# Side-chain replacements in a nanobody against a chelicerate NTF2-related export protein

A binding site built mostly from β-strands poses a problem of mixed chemistry: aliphatic side chains that favor burial lie among serines and charged groups that need water or polar partners. The target here, an NTF2-related export protein from Chelicerata, presents such a surface to a nanobody (VHH). All structures and binding outcomes below are computed predictions rather than experimental measurements.

Target sequence: MTDKRSKVDLSGQSGIDFSKLFYETMDKKRHLVSNLYLDTATLVWNGNPYQGKENISKFYETLPVSSTDIRSVDAQPILDEYVQGQTTVLVSVSGIVKFTGRSSTLYSESFLLTAQQGSSGNVWKIVSDCFRFHETLS

Starting nanobody: DVQLQASGGGSVQAGGSLRLSCVASQNIDDIPLMGWYRQVPGSQRERVALIFVITKIYAGSVEGRFTISRDNAKNSIYLQMNNLKPEDSAVYYCRAFKRGSYWGQGTQVTVSS

Predicted structure:
Amino acid sequence: MTDKRSKVDLSGQSGIDFSKLFYETMDKKRHLVSNLYLDTATLVWNGNPYQGKENISKFYETLPVSSTDIRSVDAQPILDEYVQGQTTVLVSVSGIVKFTGRSSTLYSESFLLTAQQGSSGNVWKIVSDCFRFHETLS
Amino acid sequence: DVQLQASGGGSVQAGGSLRLSCVASQNIDDIPLMGWYRQVPGSQRERVALIFVITKIYAGSVEGRFTISRDNAKNSIYLQMNNLKPEDSAVYYCRAFKRGSYWGQGTQVTVSS
Repeated sequence: MTDKRSKVDLSGQSGIDFSKLFYETMDKKRHLVSNLYLDTATLVWNGNPYQGKENISKFYETLPVSSTDIRSVDAQPILDEYVQGQTTVLVSVSGIVKFTGRSSTLYSESFLLTAQQGSSGNVWKIVSDCFRFHETLS
Repeated sequence: DVQLQASGGGSVQAGGSLRLSCVASQNIDDIPLMGWYRQVPGSQRERVALIFVITKIYAGSVEGRFTISRDNAKNSIYLQMNNLKPEDSAVYYCRAFKRGSYWGQGTQVTVSS
């Protein structure tokens, strides 16, 4: 059983590492990014909801190739005395994304992550994801 | 920098219902995680319910009785509390998670047997 204090102490670094993995996967290995989501995960992308890993995967395959520049990552653990053996972390990312055929655009993305103990350590999965475009850069 | 105003508390007999409202000072489209906490004097605030955009998470003691909801057009979240019990008596606070945490002023809920 994982020590809650250890997970809290590491949640910031885990959030940063997850964010890097996520966008590298999104930009370079798009077909694999849905593996980072729980089967029951929800994505809200610019206000459009996608329920379940399969629907999220289908949506992501419709997007052009992307190049992402992470500008900030904030991670805060959601400590909950009712959740044993699991850690829930809110990861908030801001950055710049360039989709082929579009101008570079400021974005924000928030992940609600959960970790469960796997055979080689913690496995982070997305419970819910919210992505929003903001300002287009010219 | 987010101001939150909670309301809707009051006194009710056990088995009754109340609906709490929390209005934010800014567009909550940019605040994906919000929630309700409660506090009994002398204790720390405890989580009651969270809403991440459309995903809802409840404390076990209120699951099936309480419903959190969100109305972005009104910059508000709500807590519908049904089948209230005396142990639900507390000051209820809404919370917004935006690079750190912001809390509303509390609203008192009192459930008498």

Residues are numbered sequentially along each chain, without an antibody numbering scheme. Each variant is made from the current lead and compared with it.

## Asp30→Trp

Asp30→Trp, in CDR1, is predicted to be helpful. The aspartate forms a salt bridge with target Arg132, whereas the tryptophan lies against both Arg132 and His134. Binder Asp29 takes over the salt bridge, so the design probably gains a broad aromatic contact while keeping a charge pair. This variant becomes the current lead.

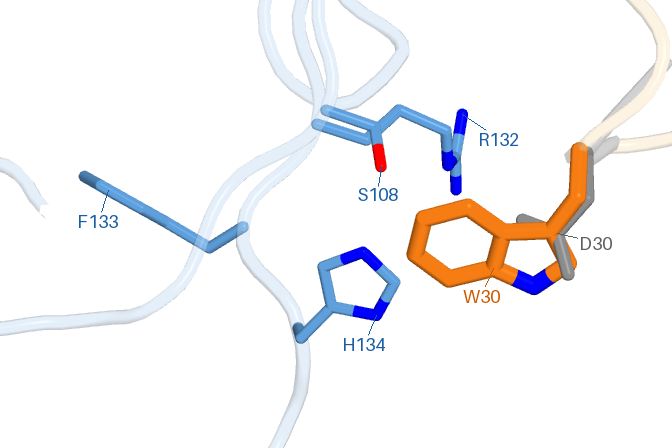
Asp30→Trp, with the old side chain in gray, the new one in orange, and target Ser108, Arg132, Phe133 and His134 in blue. Each close-up shows one of several predicted models, with close polar atoms joined by dashes; the text follows the consensus of the predictions, so the two can differ.

## Phe52→Trp, Arg99→Gln and Gly100→Glu

This variant scores far below the current lead and has no reliable predicted pose. In the lead, Phe52 of CDR2 rests on target Leu90, Ser110, Leu112 and Ser128 through Cys130. In CDR3, the Gly100 backbone hydrogen-bonds to target Gln76, while Arg99 only grazes the surface. An oversized ring or the loss of glycine's flexibility could be responsible, but the effects cannot be separated.

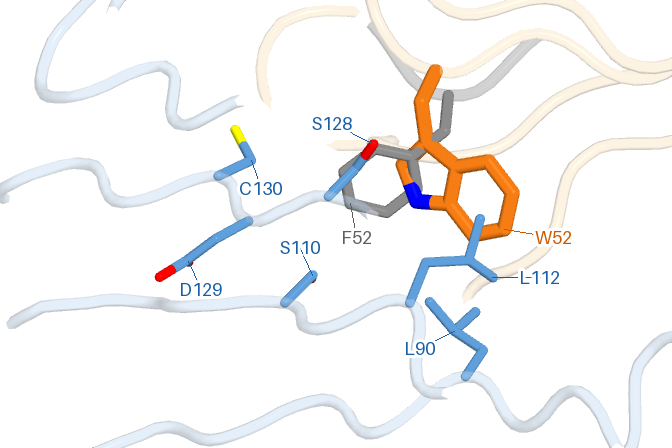
Phe52→Trp, superimposed on the lead's pose, with target Leu90, Ser110, Leu112 and Ser128 through Cys130.

## Thr55→Tyr and Ile57→Gln

Together, these CDR2 replacements are predicted to be helpful. Thr55 hydrogen-bonds to target Ser128, while the larger tyrosine spreads across Leu112, Val127 and Ser128. Binder position 57 gives up a marginal contact with target Leu112, and binder Arg47 now meets target Asp80. Covering two aliphatic side chains with a ring plausibly supplies the gain, although neither replacement is tested alone. Both are carried forward.

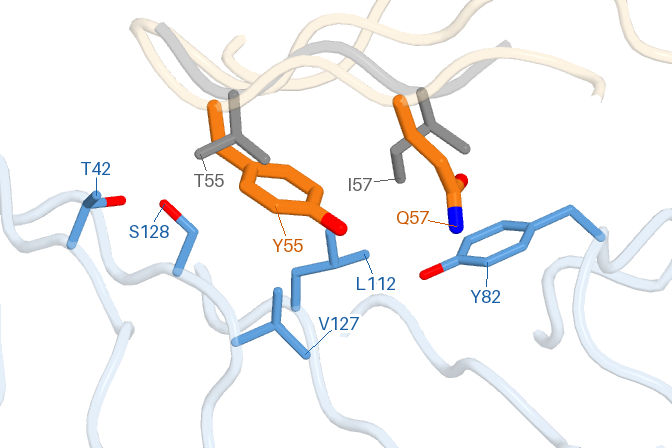
Thr55→Tyr and Ile57→Gln beside target Thr42, Tyr82, Leu112, Val127 and Ser128.

## Phe52→Thr, Gln57→Met and Lys98→Gln

The combination is predicted to be strongly harmful. Of the broad target patch under Phe52, threonine keeps only Ser128, to which it hydrogen-bonds. Met57 reaches target Leu112, and Gln98 brushes target Gln76 much as the lysine does. The new contacts apparently cannot make up for the missing phenyl ring.

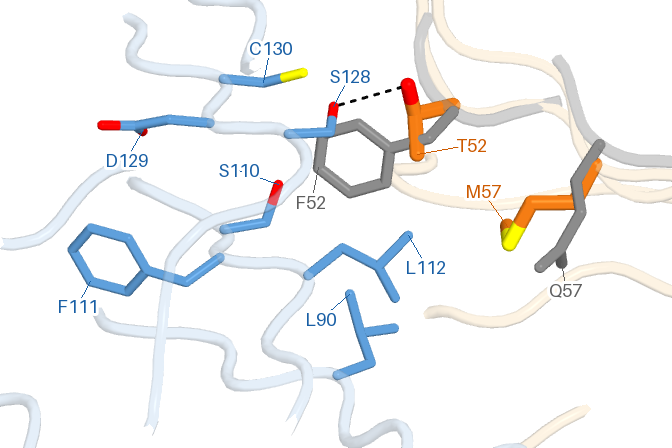
Phe52→Thr and Gln57→Met with target Leu90, Ser110 through Leu112 and Ser128 through Cys130.

## Trp30→Asp and Gln57→Glu

This pair scores far below the current lead, and its placement on the target is uncertain. It removes the indole that lies against target Ser108, Arg132 and His134, and adds a second acid at binder position 57, which has no stable partner. Because the starting design has a defined pose with Asp30, the lost ring may not be the whole explanation.

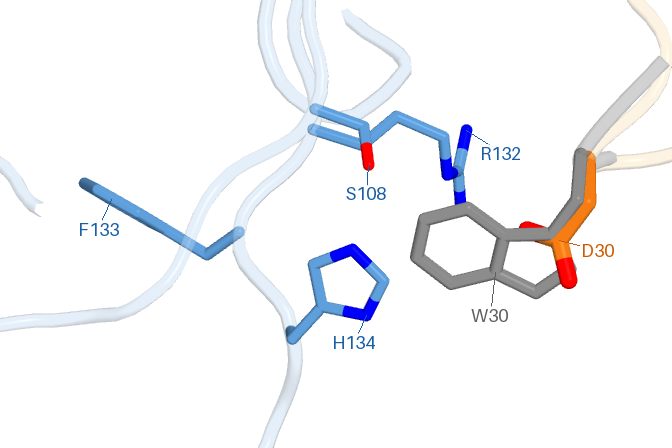
Trp30→Asp, overlaid on the lead's pose, near target Ser108, Arg132, Phe133 and His134.

## Trp30→Asp and Tyr55→Thr

Restoring these two starting residues is predicted to be very harmful. The nanobody shifts, leaving Asp30 in faint contact with target His134 and Thr55 skimming target Thr42 and Ser128. Binder Asp29 also loses its salt bridge, and binder Pro32 leaves target Cys130. The two aromatic residues, taken together, seem to hold their neighbors in place.

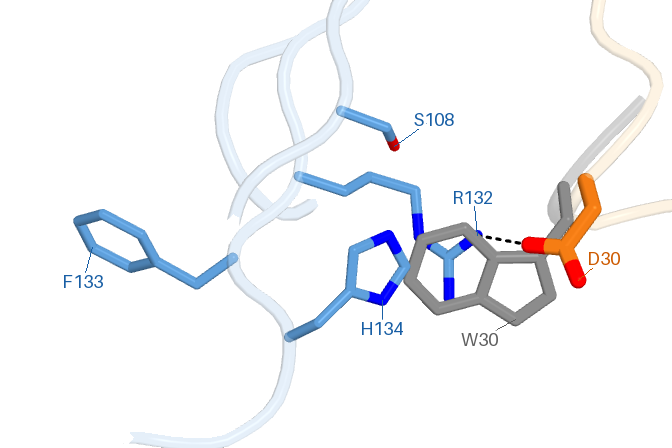
Trp30→Asp with target Ser108, Arg132, Phe133 and His134.

## Asp29→Leu, Phe52→Glu and Arg95→Val

The variant scores far below the current lead, with no dependable pose. It removes both the Asp29 salt bridge to target Arg132 and the Phe52 ring, whereas Arg95 has no lasting contact to lose. Burying a carboxylate near target Leu90, Leu112 and Asp129 should be costly and is the likeliest cause.

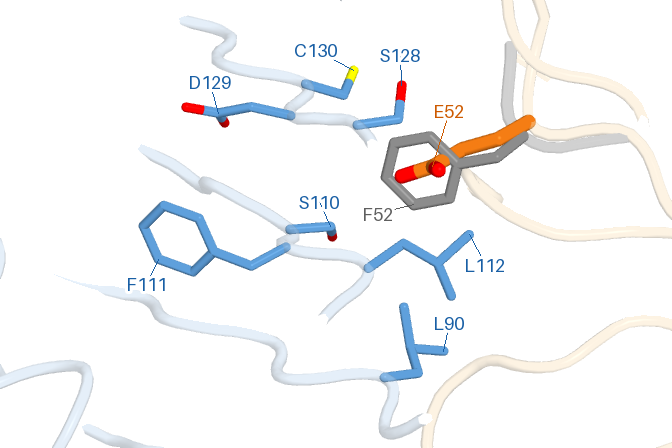
Phe52→Glu, placed in the lead's pose, among target residues including Leu90, Leu112 and Asp129.

## Phe52→Leu and Gly100→Arg

These replacements are predicted to be strongly harmful. Leucine retains only target Ser128 from the phenylalanine's patch, suggesting that hydrophobicity alone does not substitute for a flat ring. Arg100 trades the backbone hydrogen bond to target Gln76 for a glancing contact. Binder Ile54 gains target Pro49, but the Asp29 salt bridge disappears, so several losses may contribute.

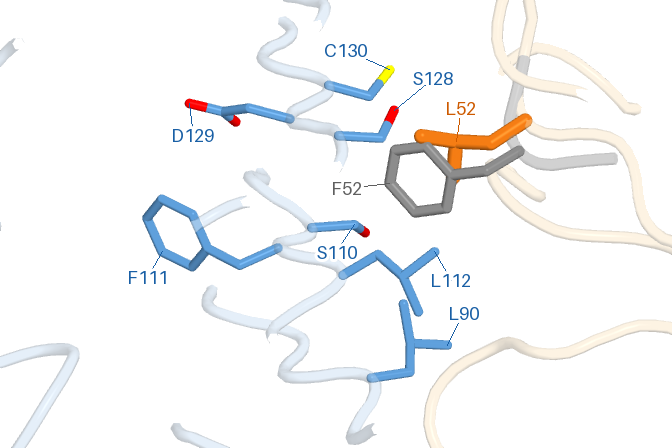
Phe52→Leu facing target Leu90, Ser110 through Leu112 and Ser128 through Cys130.

## Asp29→Glu, Leu33→Met and Leu50→Ile

This conservative set scores below the current lead. Glu29 keeps the salt bridge to target Arg132 but no longer packs against it. Met33 preserves the leucine's contacts with target Ile78 and Leu90 and adds Leu112, while Ile50 loses a slight touch on Ile78. These small differences do not clearly explain the decline.

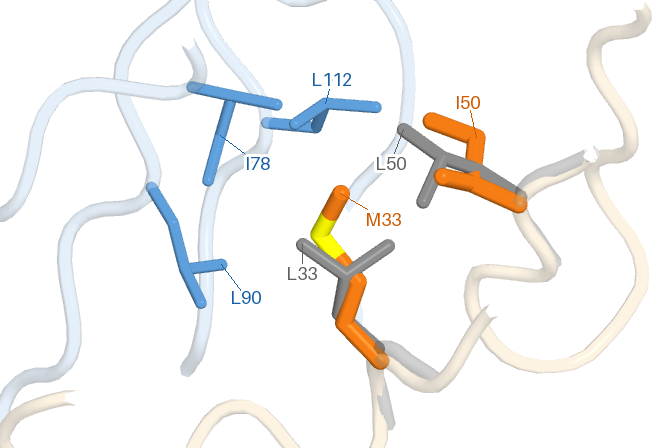
Leu33→Met and Leu50→Ile near target Ile78, Leu90 and Leu112.

## Phe52→Tyr, Phe97→Gln and Arg99→Tyr

The three replacements are predicted to be very harmful, and no trustworthy pose emerges. In the lead, Phe97 covers target Ile78 and Leu90, and Arg99 lies against target Asp74. The cost could come from losing that hydrophobic cover, removing a positive charge beside an acid, or crowding a hydroxyl into the Phe52 site.

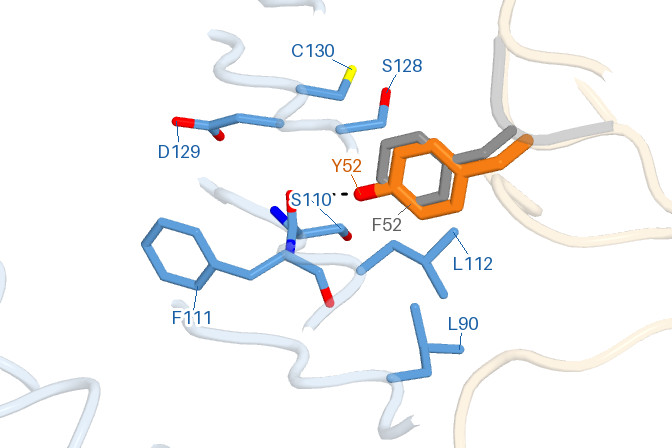
Phe52→Tyr with target Leu90, Ser110 through Leu112 and Ser128 through Cys130.

## Tyr55→Phe and Arg99→His

This variant scores below the current lead. Phe55 meets target Leu112, Val127 and Ser128 just as tyrosine does, and His99 hydrogen-bonds to target Asp74 where arginine rests against it. The contacts leave the cause open, though the missing hydroxyl or positive charge may matter.

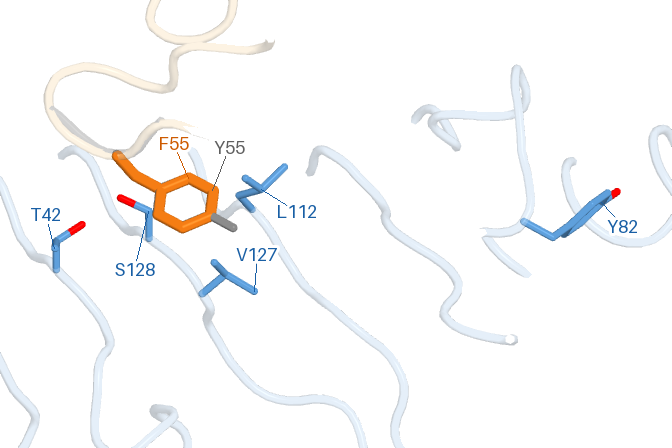
Tyr55→Phe beside target Thr42, Tyr82, Leu112, Val127 and Ser128.

## Tyr58→Trp

On its own, Tyr58→Trp is predicted to be strongly harmful, and the nanobody can no longer be placed reliably. Tyr58 makes no persistent target contact, so the interface offers no direct explanation. The larger ring may disturb the conformation of CDR2.

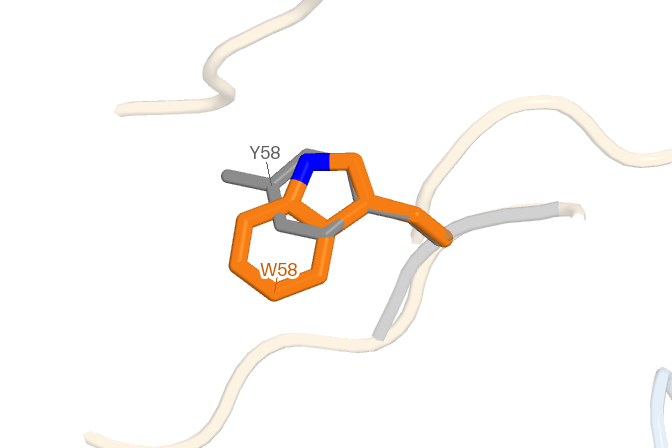
Tyr58→Trp, superimposed on the lead's pose, with no target residue near enough to draw.

## Trp30→Ser and Phe52→Leu

The double replacement scores far below the current lead and yields no well-defined pose. Serine is probably too short to span target Arg132 and His134 as tryptophan does, and leucine lacks the flat face that Phe52 presents to the strands. Two contact patches are likely weakened at once.

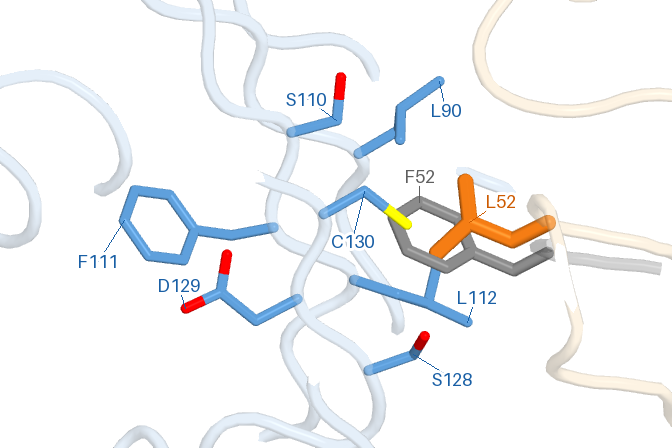
Phe52→Leu amid target residues including Leu90, Ser110, Leu112 and Cys130.

## Tyr55→Arg and Arg95→His

This pair is predicted to be very harmful. Arg55 hydrogen-bonds to the backbone of target Thr40 and Val127 and still lies against Val127, but gives up Leu112 and Ser128. Binder position 95 remains without a stable partner. Elsewhere, binder Arg47 and Gln57 gain hydrogen bonds to the target backbone, while Phe52 loses target Leu90 and Gly100 loses its bond to target Gln76. The added polar contacts appear to be a poor exchange for the original fit.

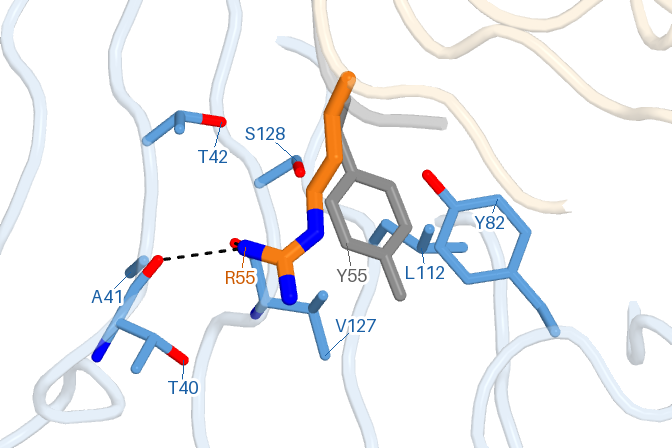
Tyr55→Arg with target Thr40 through Thr42, Tyr82, Leu112, Val127 and Ser128.

## Asp29→Val, Arg95→Val and Lys98→His

This variant scores above the current lead. Val29 stays against target Arg132 without a salt bridge, so that charge pair is dispensable here. Like their predecessors, Val95 has no lasting contact and His98 only grazes target Gln76. Binder Phe97 loses target Leu90, but binder Arg99 now hydrogen-bonds to target Ser72 and Ser94 and rests on Ser92. A reseated CDR3 may explain the gain, which cannot be assigned to one replacement. All three are carried forward.

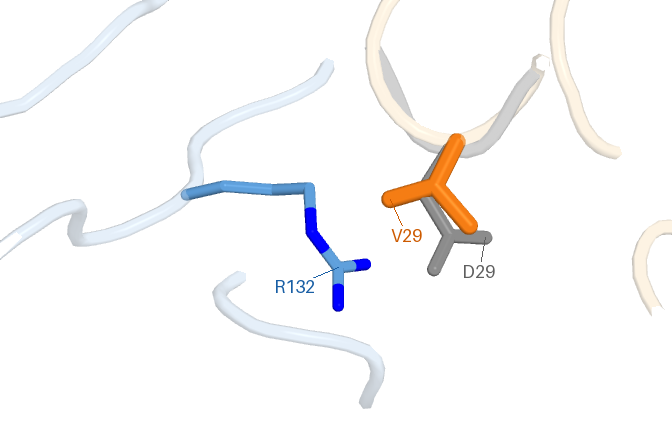
Asp29→Val next to target Arg132.

## Leu50→Met

Leu50→Met is predicted to be harmless, scoring about level with the current lead. Either side chain makes only fleeting contact with target Ile78, consistent with a peripheral position. The replacement is not retained.

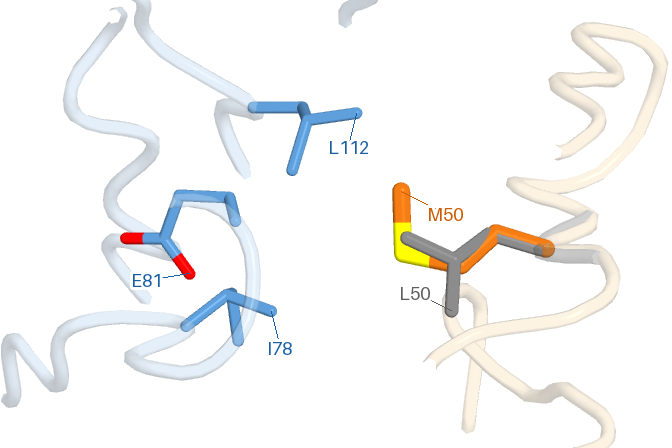
Leu50→Met near target Ile78, Glu81 and Leu112.

## The final design and what the target favors

The best design carries Asp29→Val, Asp30→Trp, Thr55→Tyr, Ile57→Gln, Arg95→Val and Lys98→His. It scores far above the starting nanobody, and its interface is predicted with confidence.

Final sequence: DVQLQASGGGSVQAGGSLRLSCVASQNIVWIPLMGWYRQVPGSQRERVALIFVIYKQYAGSVEGRFTISRDNAKNSIYLQMNNLKPEDSAVYYCVAFHRGSYWGQGTQVTVSS

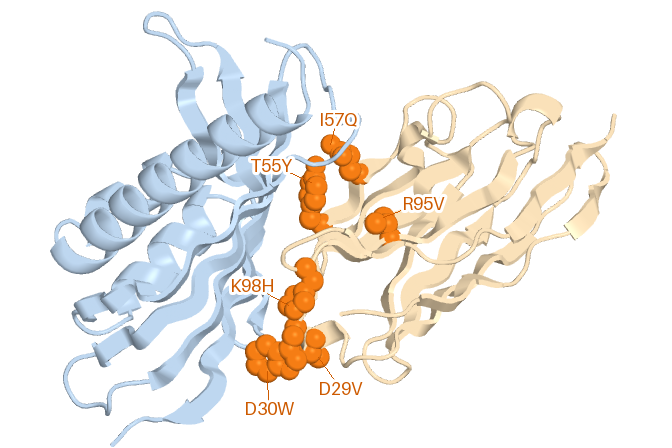
The final complex, with the target in pale blue, the binder in pale orange and side chains that differ from the start as orange spheres.

The predictions favor aromatic side chains at three binder positions. Trp30 covers target Arg132 and His134, Phe52 occupies the patch bounded by target Leu90, Leu112 and Cys130, and Tyr55 spans target Leu112, Val127 and Ser128. Only Trp30 is supported by a single replacement. Every variant lacking Phe52 scores far lower, although each also carries other changes.

Around these rings, the favored design keeps nonpolar Pro32, Leu33, Val53, Ile54 and Phe97 against the target, and valine suffices at position 29. CDR3 supplies polar partners: Arg99 reaches target Ser72, Ser94 and Asp74, while Ser101 and the Gly100 backbone hydrogen-bond to target Gln76.

The predictions argue against small or charged residues at the three aromatic positions, tryptophan at position 58 and, less certainly, large side chains at position 100. On this surface, they favor added hydrogen bonds where the aromatic packing is preserved.